# Designing a minibinder against an archaeal cofactor biosynthesis protein

A surface that mixes carboxylates, amides and hydrophobic side chains asks a binder to exclude water in some places while satisfying polar groups right beside them. Such was the problem posed by an archaeal dinitrogenase iron-molybdenum cofactor biosynthesis domain-containing protein. All structures and binding effects described here were computed, and none was measured.

Target sequence: MTNKVGIPVNGSNVSGPGEGTEIHIFEVENTKYKLVESYENPAIKATSTRGIHMLKSVLSKNVNAIIVSEIGAPGVNFLKNKIKIYYANNMNENEAMEFYINSKLEEITVATHESPHHDGNTHKL

Starting binder, 66 residues: QLFREFSPEMAQQLAEMYRRDPDGFWRWYQRMQRRLRREGSEEARELMRFIREITLELMEEHRRQQ

Modelled complex:
Amino acid sequence: MTNKVGIPVNGSNVSGPGEGTEIHIFEVENTKYKLVESYENPAIKATSTRGIHMLKSVLSKNVNAIIVSEIGAPGVNFLKNKIKIYYANNMNENEAMEFYINSKLEEITVATHESPHHDGNTHKL
Amino acid sequence: QLFREFSPEMAQQLAEMYRRDPDGFWRWYQRMQRRLRREGSEEARELMRFIREITLELMEEHRRQQ
């Protein structure tokens, strides 16, 4: 039973999809995990829809879940019925993976941030 | 203030709760995480970090006992 988890990071800290400099892919087997791939987040080079570029990239790695520190409604809607989204507030990636393998990360079903004036023209994921 | 709520006595109470009622601990943890996320202050982030550090130690201790 092997699954994969994608995490956008700044250094080792979990970030939002469009904000991470790298994407780290972990393989999970039972109660163990290992980093199997690390690559530049394509969102860095995107001029628009940065988070969507990250999400498309991580989906191409056949992950079963992602772990983020934040995600907007467009990102949640984009991933709906594709993979699960987990929330890791103020964690480094190793802490997040420890909570993930123990099934203790909160699953996101609604956006984690909304502008006080959300008029529907938010491009952030 | 929030910092006074996670004194050393609180750490001991969390450890006892984790051992005696793990499901209750995790329900409390999720509620506290949501509350502190909603507050969004630096103080709330520091409290959540403290709670998370204690929780990670409890999870590791549990793993060693198996």
């Amino acid at each position: 039973m092997t699954n994969k988890v994608g995490i956008p990071v700044n250094g080792s800290n979990v970030s939002g999809p469009g904000e991470g400099t790298e994407i780290h892919i972990f393989e999970v087997e039972n109660t163990k995990y290992k980093l199997v791939e690390s690559y530049e987040n394509p969102a860095i080079k995107a001029t628009s829809t940065r988070g969507i570029h990250m999400l498309k990239s991580v989906l191409s790695k056949n992950v079963n879940a992602i772990i983020v520190s934040e995600i907007g409604a467009p990102g949640v809607n984009f991933l709906k019925n594709k993979i699960k989204i987990y929330y890791a507030n103020n964690m480094n990636e190793n802490e997040a993976m420890e909570f993930y393998i123990n099934s203790k990360l909160e699953e996101i079903t609604v956006a984690t941030h909304e502008s006080p004036h959300h008029d529907g023209n938010t491009h952030k994921l | 203030q929030l910092f006074r709520e996670f004194s050393p006595e609180m750490a001991q109470q969390l450890a006892e709760m984790y051992r005696r009622d793990p499901d209750g601990f995790w329900r409390w943890y999720q509620r506290m995480q949501r509350r502190l996320r909603r507050e969004g202050s630096e103080e709330a982030r520091e409290l959540m970090r403290f709670i998370r550090e204690i929780t990670l130690e409890l999870m590791e201790e549990h793993r060693r006992q198996q």

The starting binder had no reliably modelled position on the target. Each step introduced mutations into the incumbent, the best binder so far, and was judged against it.

## Step 1: R37L and R63F

Together, R37L and R63F were predicted to be harmful. They replaced arginines in binder helices 2 and 3 with hydrophobic residues. Neither version docked convincingly, so contacts could not explain the decline. The starting design remained the incumbent.

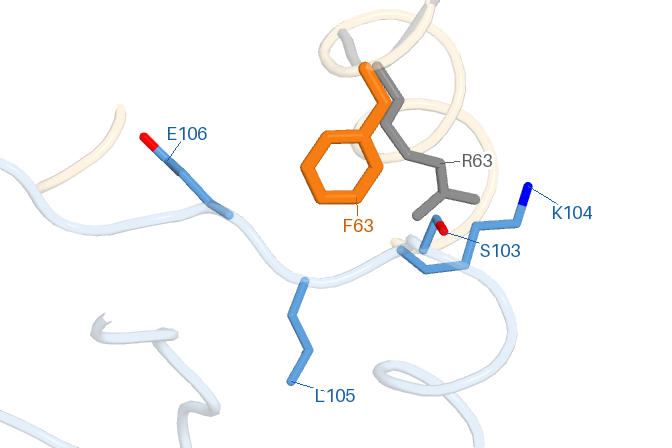
R63F is shown near target S103, K104, L105 and E106, with the old binder laid onto the new pose, the old side chain gray, the new one orange and target residues blue. Each close-up shows one of several predicted models, with close polar atoms joined by dashes; the text follows the consensus of the predictions, so the two can differ.

## Step 2: R45E, L56V and E60Q

The combination of R45E, L56V and E60Q, all in helix 3, was expected to enhance affinity greatly. A defined binding mode emerged. V56 nestled against target E95, E98 and F99, while Q60 lay against E98 and hydrogen-bonded to it. Binder E45 made no lasting contact.

A compact valine may have let the helix sit closer, and an amide can donate a hydrogen bond to a carboxylate that glutamate would repel. The separate contributions were unresolved, and all three mutations passed into the new incumbent.

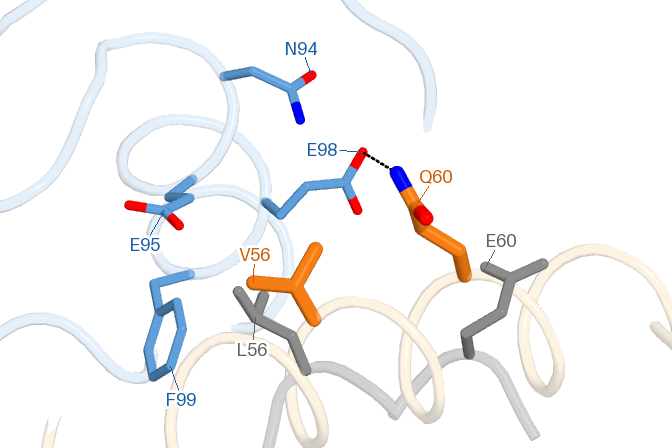
L56V and E60Q are shown with target N94, E95, E98 and F99.

## Step 3: E45K and E53Q

E45K with E53Q was predicted to be neutral. Position 45 stayed clear of the target with either charge. Binder E53 had been close to the similarly charged target E95, which Q53 only grazed. Removing that apparent repulsion brought no net gain in this pairing, and the incumbent stood.

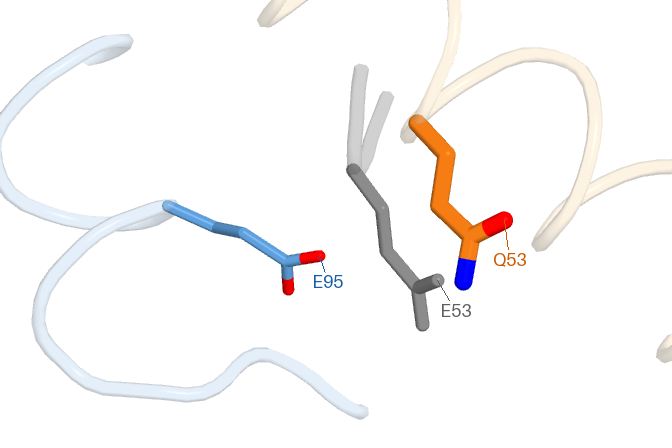
E53Q is shown beside target E95.

## Step 4: R52A and M59S

R52A and M59S were expected to reduce affinity sharply. In helix 3, R52 had hydrogen-bonded to the backbone of target N90, rested on M91 and F99, and formed a salt bridge with E95. Binder M59 had covered target E98, F99 and N102. With both shortened, no dependable pose remained, plausibly because too much contact surface had gone. The pair was discarded.

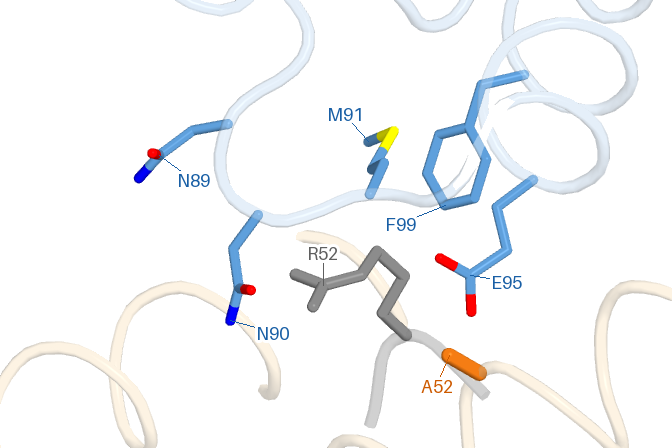
R52A is shown with target N89, N90, M91, E95 and F99.

## Step 5: R52S and E53D

A large loss of affinity was predicted for R52S with E53D. Serine merely brushed target F99 and kept none of arginine's polar bonds, while D53 still held a negative charge near target E95. New packing of binder R37 on target Y87, and of binder R49 on target N90, apparently could not compensate. Neither mutation was kept.

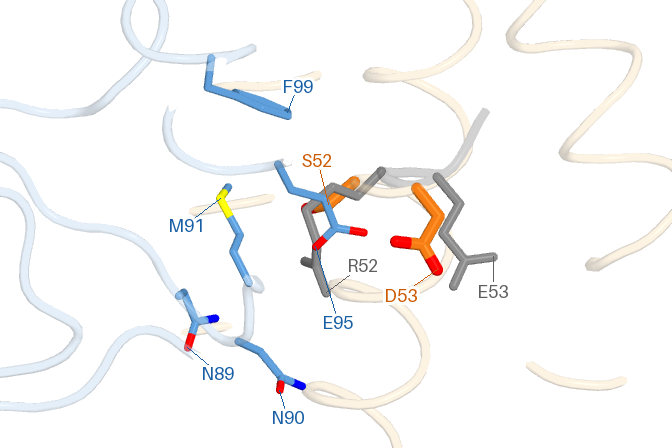
R52S and E53D are shown with target N89, N90, M91, E95 and F99.

## Step 6: R37I and Q60E

R37I plus Q60E was predicted to be strongly deleterious. Neither arginine nor isoleucine at 37 touched the target consistently. E60 still lay against target E98, but the hydrogen bond had given way to an encounter between two negative charges. That was the likelier cause, although R37I could have contributed. The incumbent was retained.

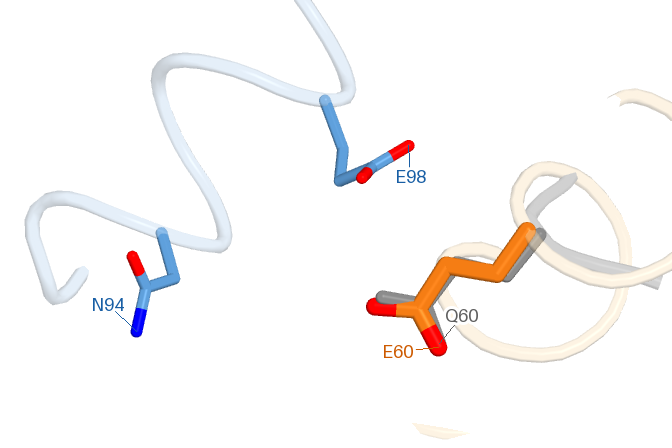
Q60E is shown with target N94 and E98.

## Step 7: Y29K, R52K and E53M

The set Y29K, R52K and E53M was predicted to be very harmful, and the model lost its defined pose. Y29, in helix 2, had packed against target F99, and lysine offered a charge in place of its ring. K52 preserved arginine's charge but not its flat, multiply hydrogen-bonding tip. Any relief from removing the acid at 53 was insufficient, and the set was rejected.

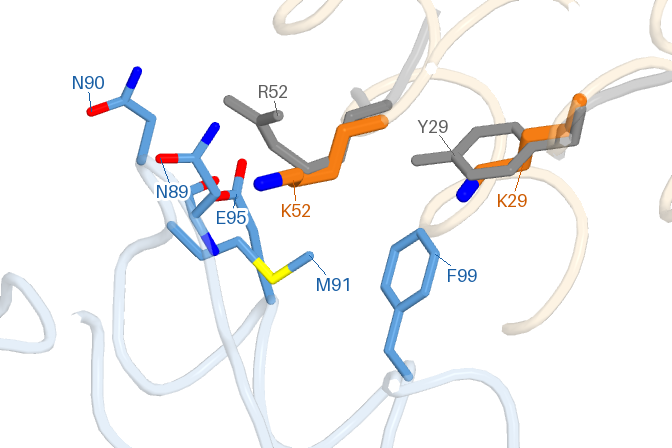
R52K and Y29K are shown with target N89, N90, M91, E95 and F99, with the variant laid onto the earlier design's pose.

## Step 8: R52K, V56A and R63Y

Affinity was expected to fall steeply with R52K, V56A and R63Y. Binder R63 had rested on target T31 and I101 and formed a salt bridge with E98, which tyrosine could not reproduce. Alanine also offered less surface than valine to target E95, E98 and F99. The variant found no secure placement and was dropped, with the blame undivided among its mutations.

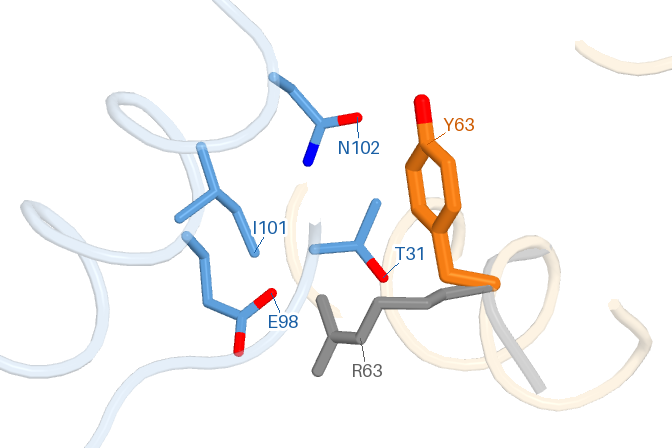
R63Y is shown with target T31, E98, I101 and N102, with the variant laid onto the earlier design's pose.

## Step 9: E45K, R52A and V56L

E45K, R52A and V56L together were predicted to be highly deleterious. Docking again became uncertain. Since E45K lay outside the interface and had appeared in a neutral variant, suspicion fell on the loss of R52's contacts and the bulkier leucine facing target E95, E98 and F99. The incumbent stayed.

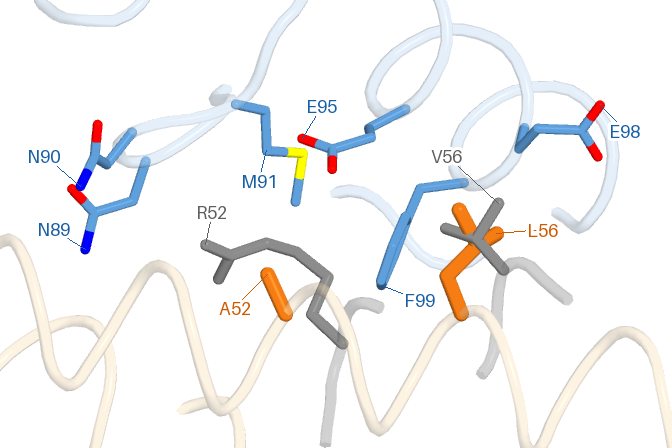
V56L and R52A are shown with target N89, N90, M91, E95, E98 and F99.

## Step 10: M59T, Q60I and R63N

M59T, Q60I and R63N were expected to reduce affinity severely. All three original residues had touched target E98. Threonine lacked methionine's reach, isoleucine had no side-chain hydrogen-bond donor, and asparagine could not form a salt bridge. These combined losses probably explained why no reliable pose survived, and none of the mutations was adopted.

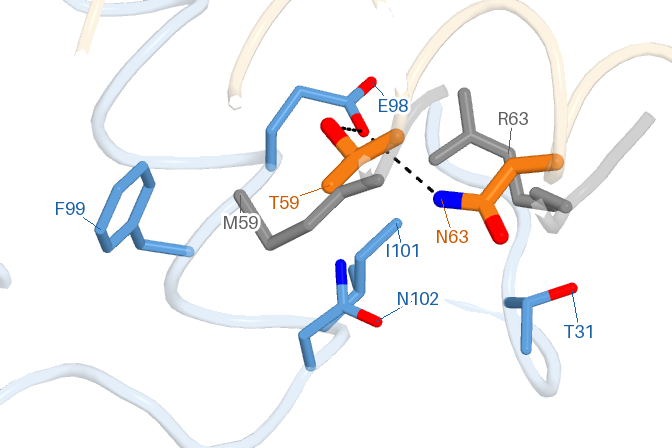
R63N and M59T are shown with target T31, E98, F99, I101 and N102.

## Step 11: W26G, Q60H and R63L

The prediction for W26G, Q60H and R63L was again strongly harmful. W26, in helix 2, had lain against target F99 and K104. Glycine removed that ring and may also have loosened the helix, while the other mutations replaced both polar partners of target E98. The binder's placement became unclear, and the variant was set aside.

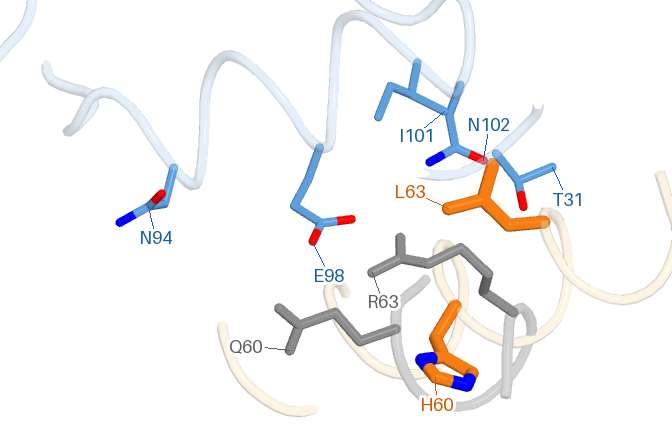
R63L and Q60H are shown with target T31, N94, E98, I101 and N102.

## Step 12: Y29L and M59F

Y29L with M59F was predicted to be markedly deleterious. Yet L29 still met target F99, and F59 still met E98, F99 and N102, so the contacts did not explain the loss. Tyrosine and flexible methionine may simply have fitted better than other hydrophobic shapes. Both stayed in the incumbent.

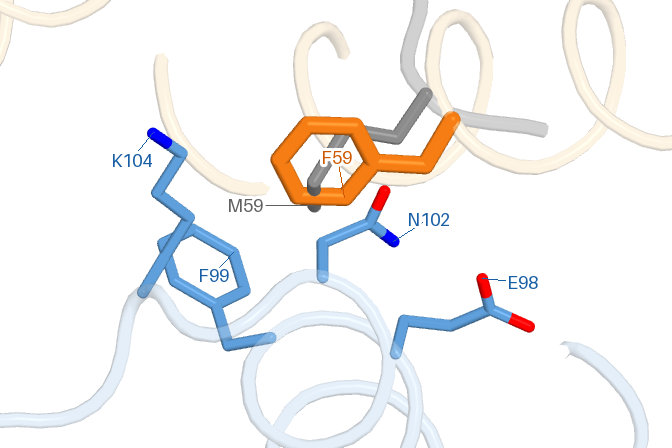
M59F is shown with target E98, F99, N102 and K104.

## Step 13: R52K, V56E and R63V

R52K, V56E and R63V were expected to reduce affinity drastically. Glutamate at 56 would have placed a carboxylate beside target E95 and E98, just as V63 gave up the salt bridge to E98 and K52 altered the group facing E95. Repulsion was a plausible factor, though no trustworthy pose remained to confirm it. The variant was rejected.

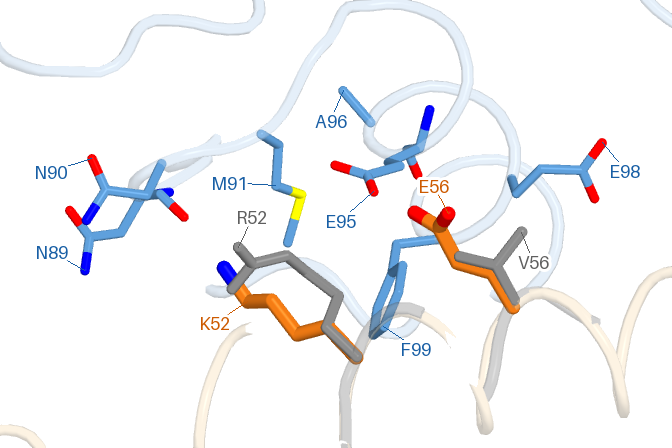
R52K and V56E are shown with target N89, N90, M91, E95, E98 and F99, with the variant laid onto the earlier design's pose.

## Step 14: R37Q and V56L

R37Q with V56L was predicted to be very harmful. Q37 only skimmed target N89. L56 kept valine's contact with target E98 but lost E95 and F99, and binder E53 no longer sat near E95. The larger side chain thus touched less, suggesting that it displaced the helix, although R37Q was not tested separately. The incumbent held.

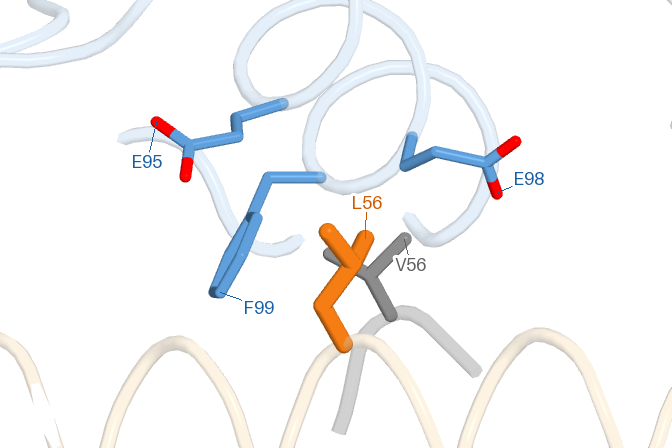
V56L is shown with target E95, E98 and F99.

## Step 15: W26Y, R52H and E53S

A strongly deleterious effect was predicted for W26Y, R52H and E53S. Tyrosine offered target F99 and K104 a smaller ring, and histidine's rigid side chain may have been unable to reach the loop around target N90. Serine removed the acid near target E95, but the variant had no settled pose and was not kept.

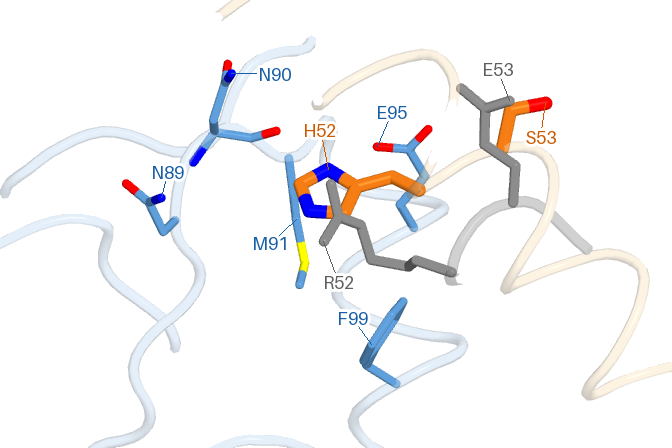
R52H and E53S are shown with target N89, N90, M91, E95 and F99.

## Step 16: R52Q and E53Q

R52Q with E53Q was predicted to be beneficial. Q52 retained packing on target M91 and hydrogen-bonded to the backbone of N89 instead of N90. Binder R49 took over the old arginine's hydrogen bond to the N90 backbone and its salt bridge with E95. Q53 touched E95 lightly without opposing its charge, while binder R63 lost contact with target I101.

Position 52 therefore did not require a positive charge. Glutamine perhaps suited the loop while leaving room for R49. Because E53Q had brought no gain in step 3, the benefit probably involved R52Q, alone or in partnership with it. Both mutations were kept.

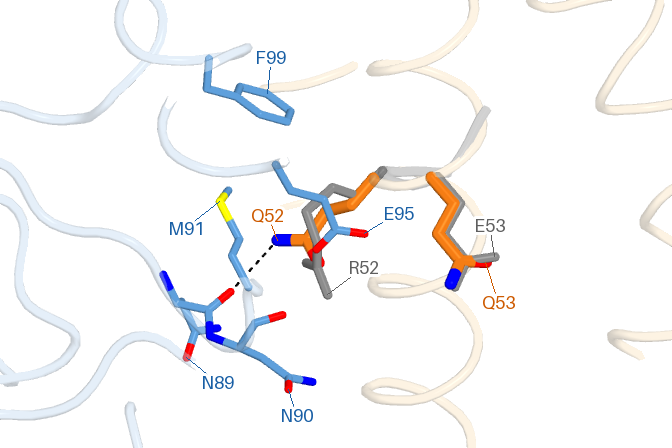
R52Q and E53Q are shown with target N89, N90, M91, E95 and F99.

## The resulting design

The best design came from step 16 and carried R45E, R52Q, E53Q, L56V and E60Q. It was predicted to bind far better than the start, through a confidently modelled interface.

Final binder: QLFREFSPEMAQQLAEMYRRDPDGFWRWYQRMQRRLRREGSEEAEELMRFIQQITVELMQEHRRQQ

In this model, binder T55 also packed against target F99, and binder R37 rested on target Y87 while forming a salt bridge with E106.

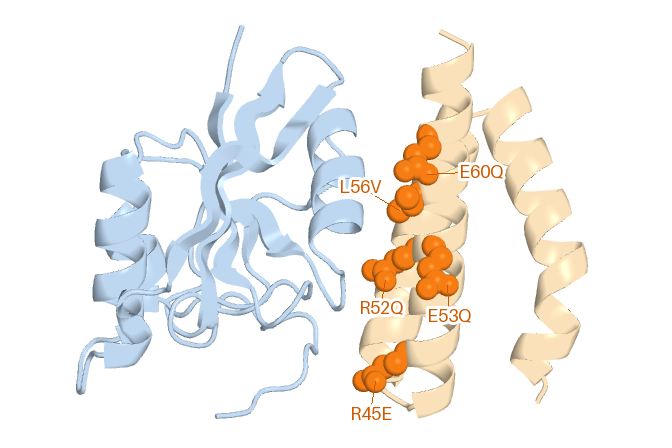
The final complex is shown with the target pale blue, the binder pale orange and the side chains that differ from the start as orange spheres.

## What this target wants from a binder

The predictions favored close packing around target F99, supplied by aromatic W26 and Y29 from binder helix 2 and by T55, compact V56 and flexible M59 from helix 3. Around this patch, they favored polar partners for the target's acids: glutamine at 60 and arginine at 63 for E98, and arginine at 49 for E95. A glutamine at 52 suited the backbone of the target's N89 loop, accompanied by an uncharged residue at 53.

Although mutations were always tested in groups, the predictions argued against acids at binder positions 56 and 60, leucine or alanine at 56, and alanine, serine, lysine or histidine at 52. They also disfavored replacing the rings at 26 and 29, the methionine at 59 or the arginines at 37 and 63, even with residues that preserved the same contacts.